A surface built largely from β-strands poses an awkward chemical problem: a binder must cover exposed aromatic side chains while accommodating the charges and backbone groups beside them. The target here was a fibronectin type-III domain-containing protein from the spider Araneus ventricosus. Every structure and outcome below was predicted, with no binding experiment behind it.

Target sequence: MELPTSLSKVSQKWDSFEIEWKGPEKGWLPTFYNVKVCSKQAASDCSDHSELRNQMNFVAGQLSEFTAYDVTVQAVLQPIDVITSAKTTVFTCWYILANDSHC

Starting minibinder, 75 residues: SSLPDDIAELKQYISNNSKMLKKLQKQLKKMLKKDPSGKSPAIIALKGAIQRGKKGLADLRKVLKEMQAEAAALN

The predicted pose of the binder on its target:
Amino acid sequence: MELPTSLSKVSQKWDSFEIEWKGPEKGWLPTFYNVKVCSKQAASDCSDHSELRNQMNFVAGQLSEFTAYDVTVQAVLQPIDVITSAKTTVFTCWYILANDSHC
Amino acid sequence: SSLPDDIAELKQYISNNSKMLKKLQKQLKKMLKKDPSGKSPAIIALKGAIQRGKKGLADLRKVLKEMQAEAAALN
């Protein structure tokens, strides 16, 4: 089982963003994915989203504006329980720019 | 995306929003010339947005330094 390939941003808003990833190009498909979203500015502010099945995207909501987040996607293959992961940093927009194309 | 790509993206994000902050500060200066009391709701709201923008940029610059240090430690 290979790592989730490249995490990319689908959209960014002031209170949310959507990311997507690709599954392995070869080998067994993961049973599910776990997603963890943590603020880089408020280190204890983390959310965990477990056992995402049959999907390779995630919408993180109810986030703070103008904030950097670390997003980790972990692939799990049961029953072997092989765990691999990918990480990226995603930013929410400044609210004053919420309707601006620069968001 | 890789850590170097994320760092480059954050640099650009900080740069773009720093330019926007400067535009808002110039706008505030113009509004204060027209209303020296500075008590209109529009002026109060713009001051608040500028304060939030300054804090947000300061925080993101700290995040950038941390990410750059992380990248340097990997080399």

Two binder helices lay against the target, covering its Phe66, Phe91 and Trp94, while the binder's N-terminus hydrogen-bonded nearby. Each step made one change to the best design so far, and only an improvement was carried forward.

Step 1, A49Y, replaced a helix 2 alanine that grazed the target's Trp94 and Ile96. According to the prediction, the binder held the target no better or worse. The tyrosine rested against Ile96, apparently finding room but adding little.

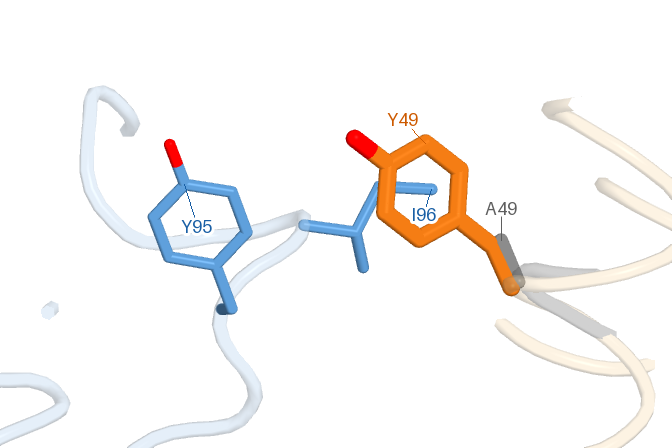
A49Y, with the old side chain in gray, the new one in orange, and target residues Tyr95 and Ile96 in blue. Each close-up shows one of several predicted models, with close polar atoms joined by dashes; the text counts only contacts that most of the models share.

Step 2, L24V, shortened a helix 1 leucine lying against the target's Trp94 and Ile96. The modelled variant performed on par with the starting design. Valine reached only Ile96, but binder Ala49 gained contacts with both residues, perhaps compensating.

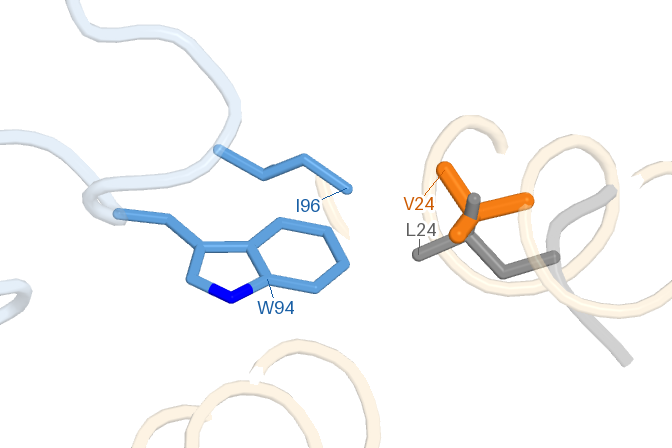
L24V beside target Trp94 and Ile96.

Step 3, G53R, added a side chain where helix 2 had only brushed the target's Phe66 and Trp94. In short, the predicted result was far worse. Arginine lay against Trp94, while binder Met20 and Leu21 lost that ring and Met20 also lost target Leu97. The added bulk probably crowded out this hydrophobic packing.

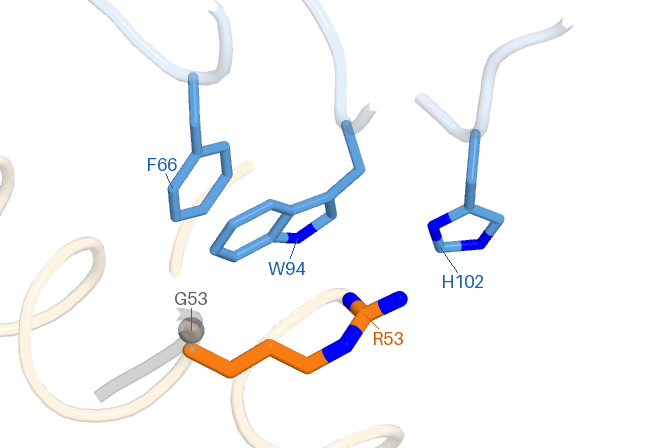
G53R with target Phe66, Trp94 and His102.

Step 4, R52I, exchanged a helix 2 arginine in marginal contact with the target's Glu65 and Phe66. Predicted affinity was essentially unaltered. Isoleucine leaned on Glu65, and the arginine had presumably contributed little in this design.

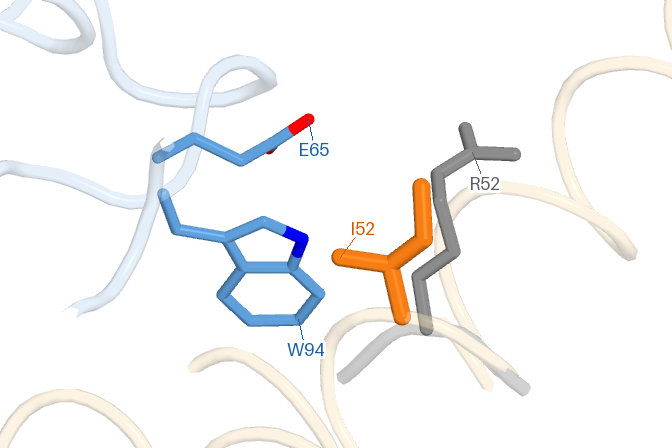
R52I near target Glu65 and Trp94.

Step 5, V63K, replaced a helix 2 valine seated against the target's Lys40 and Gln41. The prediction made this binder far worse at holding the target. Lysine kept only the Lys40 contact, and binder Ser1 and Asp6 lost their hydrogen bonds to target Thr88, with Ser1 shifting from target Leu7 to Lys87. Repulsion between the two lysines may have displaced the binder.

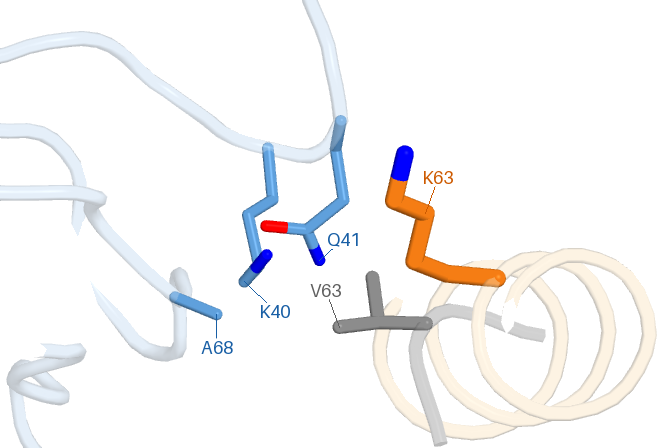
V63K with target Lys40, Gln41 and Ala68.

Step 6, K54Q, altered a helix 2 lysine with no persistent target contact. The variant was computed to perform about as well as the starting design. Glutamine also stayed clear of the target, which likely explained the indifference.

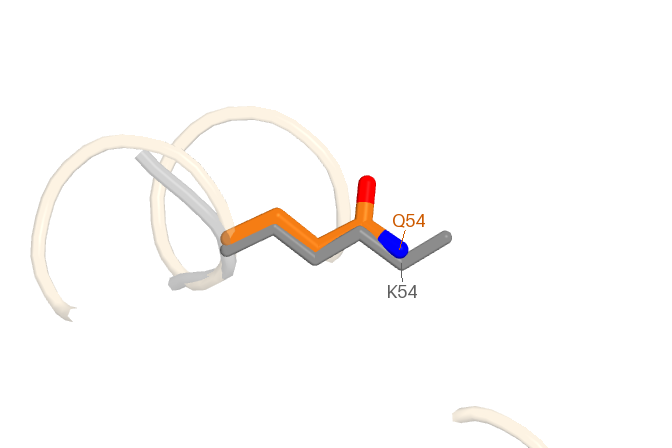
K54Q, with no target residue near enough to be drawn.

Step 7, S1A, changed the N-terminal serine, which hydrogen-bonded to the target's Thr88 and, backbone to backbone, to its Leu7. In a word, the prediction was neutral. Alanine retained only the backbone bond, suggesting that the hydroxyl was dispensable.

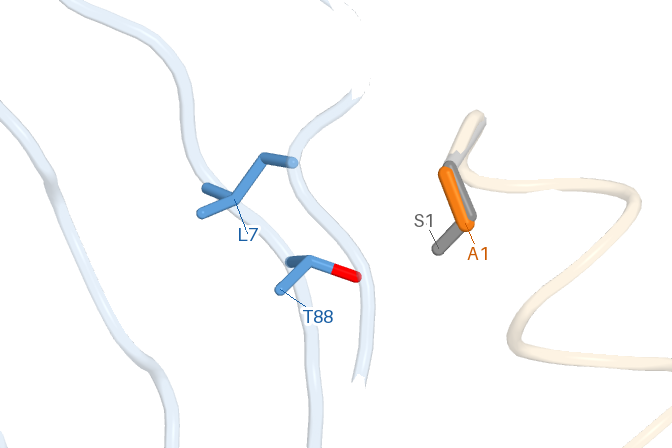
S1A beside target Leu7 and Thr88.

Step 8, S1F, replaced the same serine, with its bonds to target Leu7 and Thr88. Predicted affinity was compromised. Phenylalanine touched the target's Leu7, Ser8, Lys9 and Thr88 but made neither hydrogen bond. Since alanine had been tolerated, losing the backbone pairing was the likelier cost.

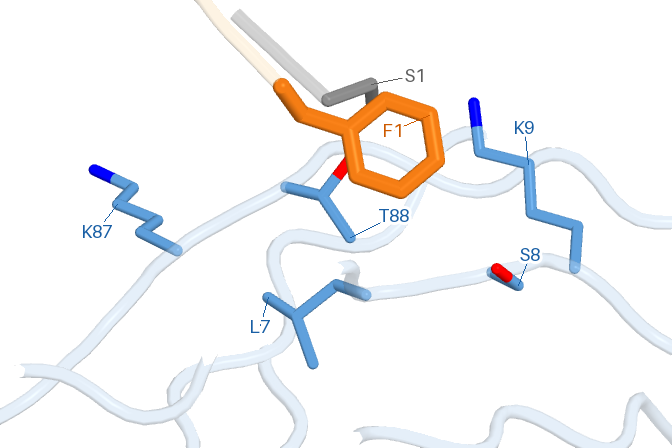
S1F among target Leu7, Ser8, Lys9, Lys87 and Thr88.

Step 9, L60F, replaced a helix 2 leucine that rested on the target's Phe66. According to the prediction, the binder became better at holding the target. Phenylalanine kept that contact and extended to target Thr67 and Ala68, probably filling the space more completely. Elsewhere, binder Tyr13 reached target Cys103, binder Met20 moved from target Leu97 to His102, and binder Ala49 formed a backbone hydrogen bond to target Trp94. L60F was carried forward.

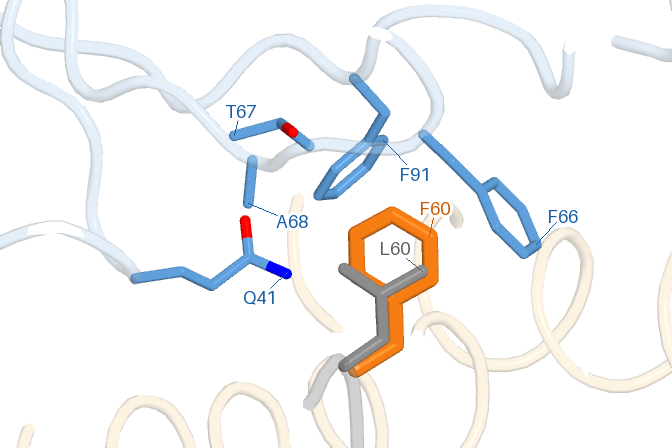
L60F with target Gln41, Phe66, Thr67, Ala68 and Phe91.

Step 10, Y13R, replaced a helix 1 tyrosine that touched the target's Phe66, Phe91 and Cys103 and hydrogen-bonded to its Thr92 backbone. The modelled variant performed better than the best design so far. Arginine kept only Phe91 and Cys103, so its own contacts did not explain the gain. Neighbouring binder residues may have settled more favorably: Glu9 hydrogen-bonded to target Gln12, the Asn16 backbone bonded to target His102, and Asn17 met target Trp94. Y13R was kept alongside L60F.

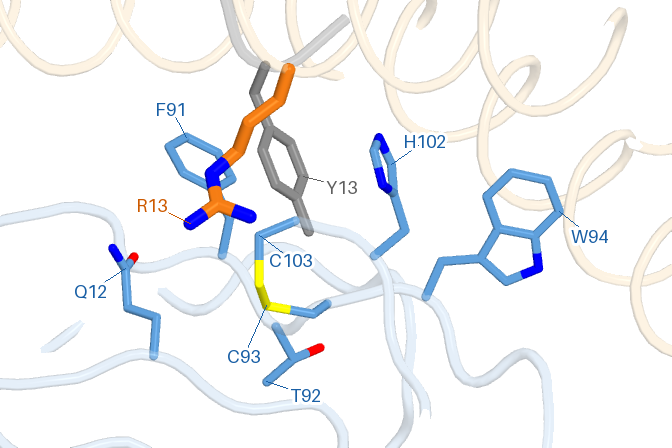
Y13R with target residues including Gln12, Phe91, Thr92 and Cys103.

Step 11, F60Y, added a hydroxyl to the helix 2 ring now contacting the target's Phe66, Thr67, Ala68 and Phe91. The computed verdict was neutral. Tyrosine hydrogen-bonded to the target's Thr92 backbone but lost Ala68, plausibly an even trade. Phenylalanine stayed.

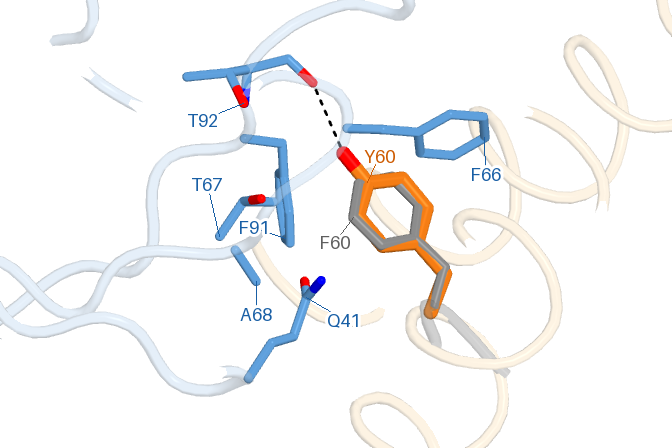
F60Y with target Gln41, Phe66, Thr67, Ala68, Phe91 and Thr92.

Step 12, D59T, replaced a helix 2 aspartate that touched and hydrogen-bonded to the target's Gln41. Expected affinity was about the same. Threonine preserved both interactions, so the negative charge seemed unnecessary.

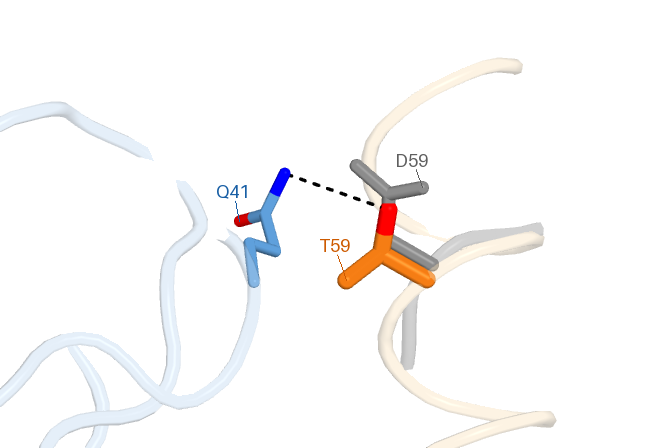
D59T beside target Gln41.

Step 13, R52W, replaced the helix 2 arginine, which by now lay against the target's Glu65 in a salt bridge and hydrogen-bonded to its Tyr95 backbone. The binder was predicted to hold the target less well. Tryptophan touched and hydrogen-bonded to Glu65, but the salt bridge and Tyr95 bond disappeared, as did binder Ala49's contacts with target Trp94 and Ile96. Isoleucine had been tolerated before arginine made these bonds, so either their loss or the ring's bulk could have been responsible.

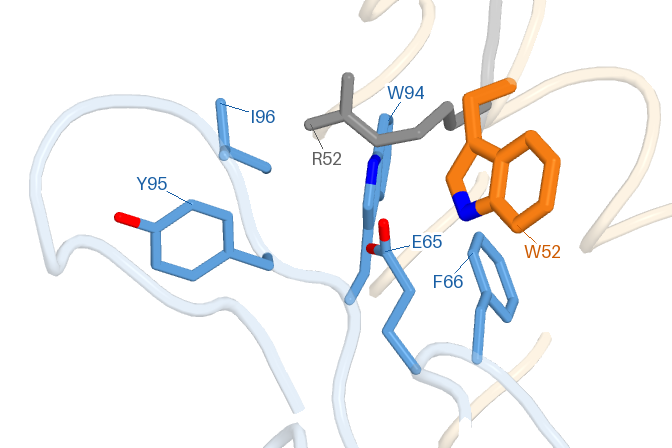
R52W with target Glu65, Phe66, Trp94, Tyr95 and Ile96.

Step 14, N17R, lengthened a helix 1 residue touching the target's Phe66 and Trp94. In the prediction, the variant performed on par with the best design so far. Arginine kept both contacts, reached target His102 and bonded to the target's Thr92 backbone. Binder Glu9 and Asn16 lost their hydrogen bonds to target Gln12 and His102, perhaps cancelling the benefit.

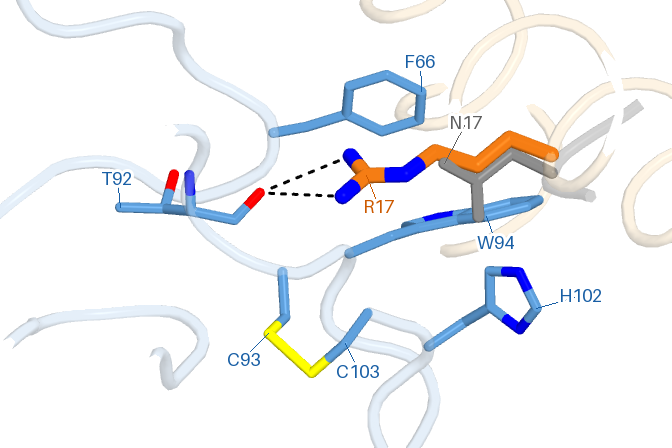
N17R with target residues including Phe66, Thr92, Trp94 and His102.

Step 15, M20R, replaced a helix 1 methionine lying against the target's Trp94 and His102. Put briefly, the predicted effect was neutral. Arginine kept both contacts and added a salt bridge to target Asp100, which may only have repaid the cost of stripping water from the charges.

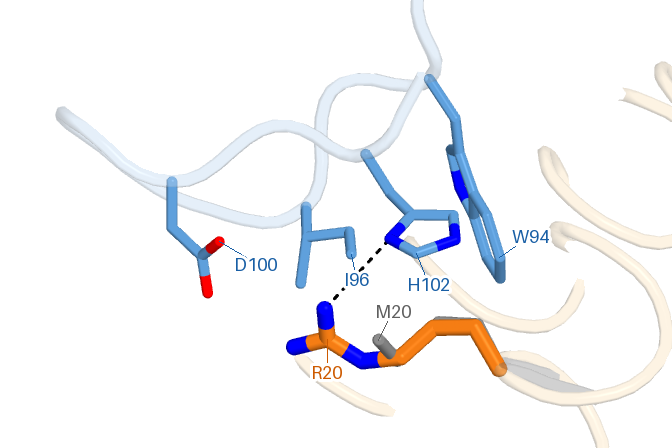
M20R near target Trp94, Ile96, Asp100 and His102.

Step 16, A49T, changed the helix 2 alanine that now touched target Ile96 and bonded through its backbone to target Trp94. Computed affinity was effectively unchanged. Threonine retained these interactions, adding packing against Trp94 and a hydrogen bond to the Ile96 backbone. The contacts did not explain why no gain followed.

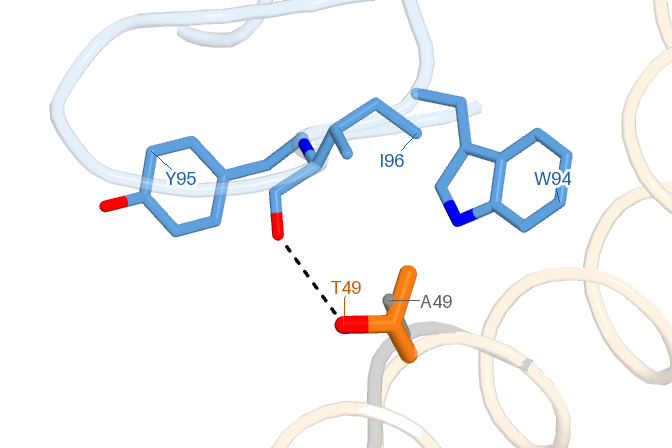
A49T beside target Trp94, Tyr95 and Ile96.

Step 17, L24M, replaced the helix 1 leucine resting on the target's Trp94 and Ile96. According to the prediction, the binder's hold was neither better nor worse. Methionine touched the same pair, suggesting, as valine had, that several nonpolar shapes could serve.

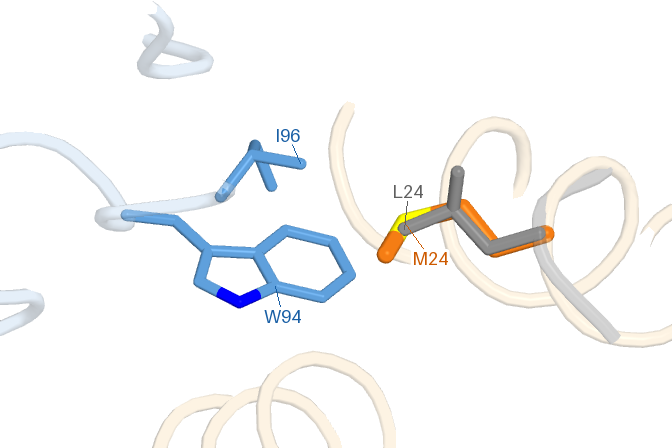
L24M beside target Trp94 and Ile96.

The best design overall was L60F+Y13R. It was predicted to be far better than the starting design, and its interface was modelled with confidence.

Final sequence: SSLPDDIAELKQRISNNSKMLKKLQKQLKKMLKKDPSGKSPAIIALKGAIQRGKKGLADFRKVLKEMQAEAAALN

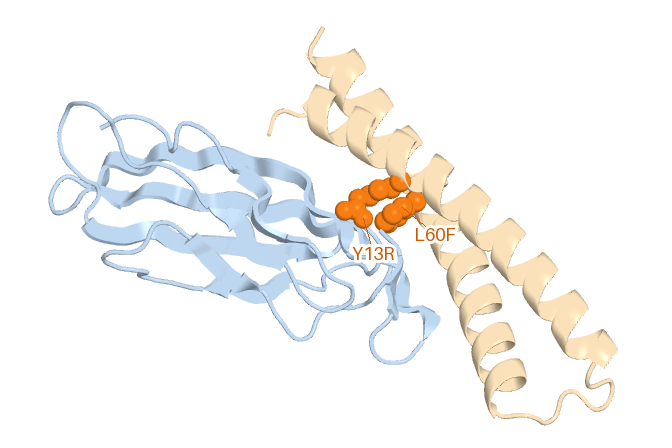
The final complex, with the target in pale blue, the binder in pale orange, and the L60F+Y13R side chains as orange spheres.

The predictions favored a binder that closely covered the target's Phe66, Phe91 and Trp94. Binder position 60 preferred an aromatic ring, either phenylalanine or tyrosine, and with phenylalanine there, position 13 preferred arginine to tyrosine. Binder Leu10, Leu21, Leu57 and Met67 supplied further nonpolar contacts, while Asp6 and Glu9 paired with target Lys9, although none of these was varied. Binder positions 17, 20, 24, 49, 54 and 59 accepted the alternatives tried without benefit.

The predictions also favored keeping the binder's glycine at 53, a compact uncharged valine at 63, a small residue at 1 that preserved backbone pairing, and arginine at 52 once it engaged target Glu65. The things to avoid were a long side chain at 53 beside target Trp94, a positive charge at 63 facing target Lys40, and large aromatic rings at 1 and 52.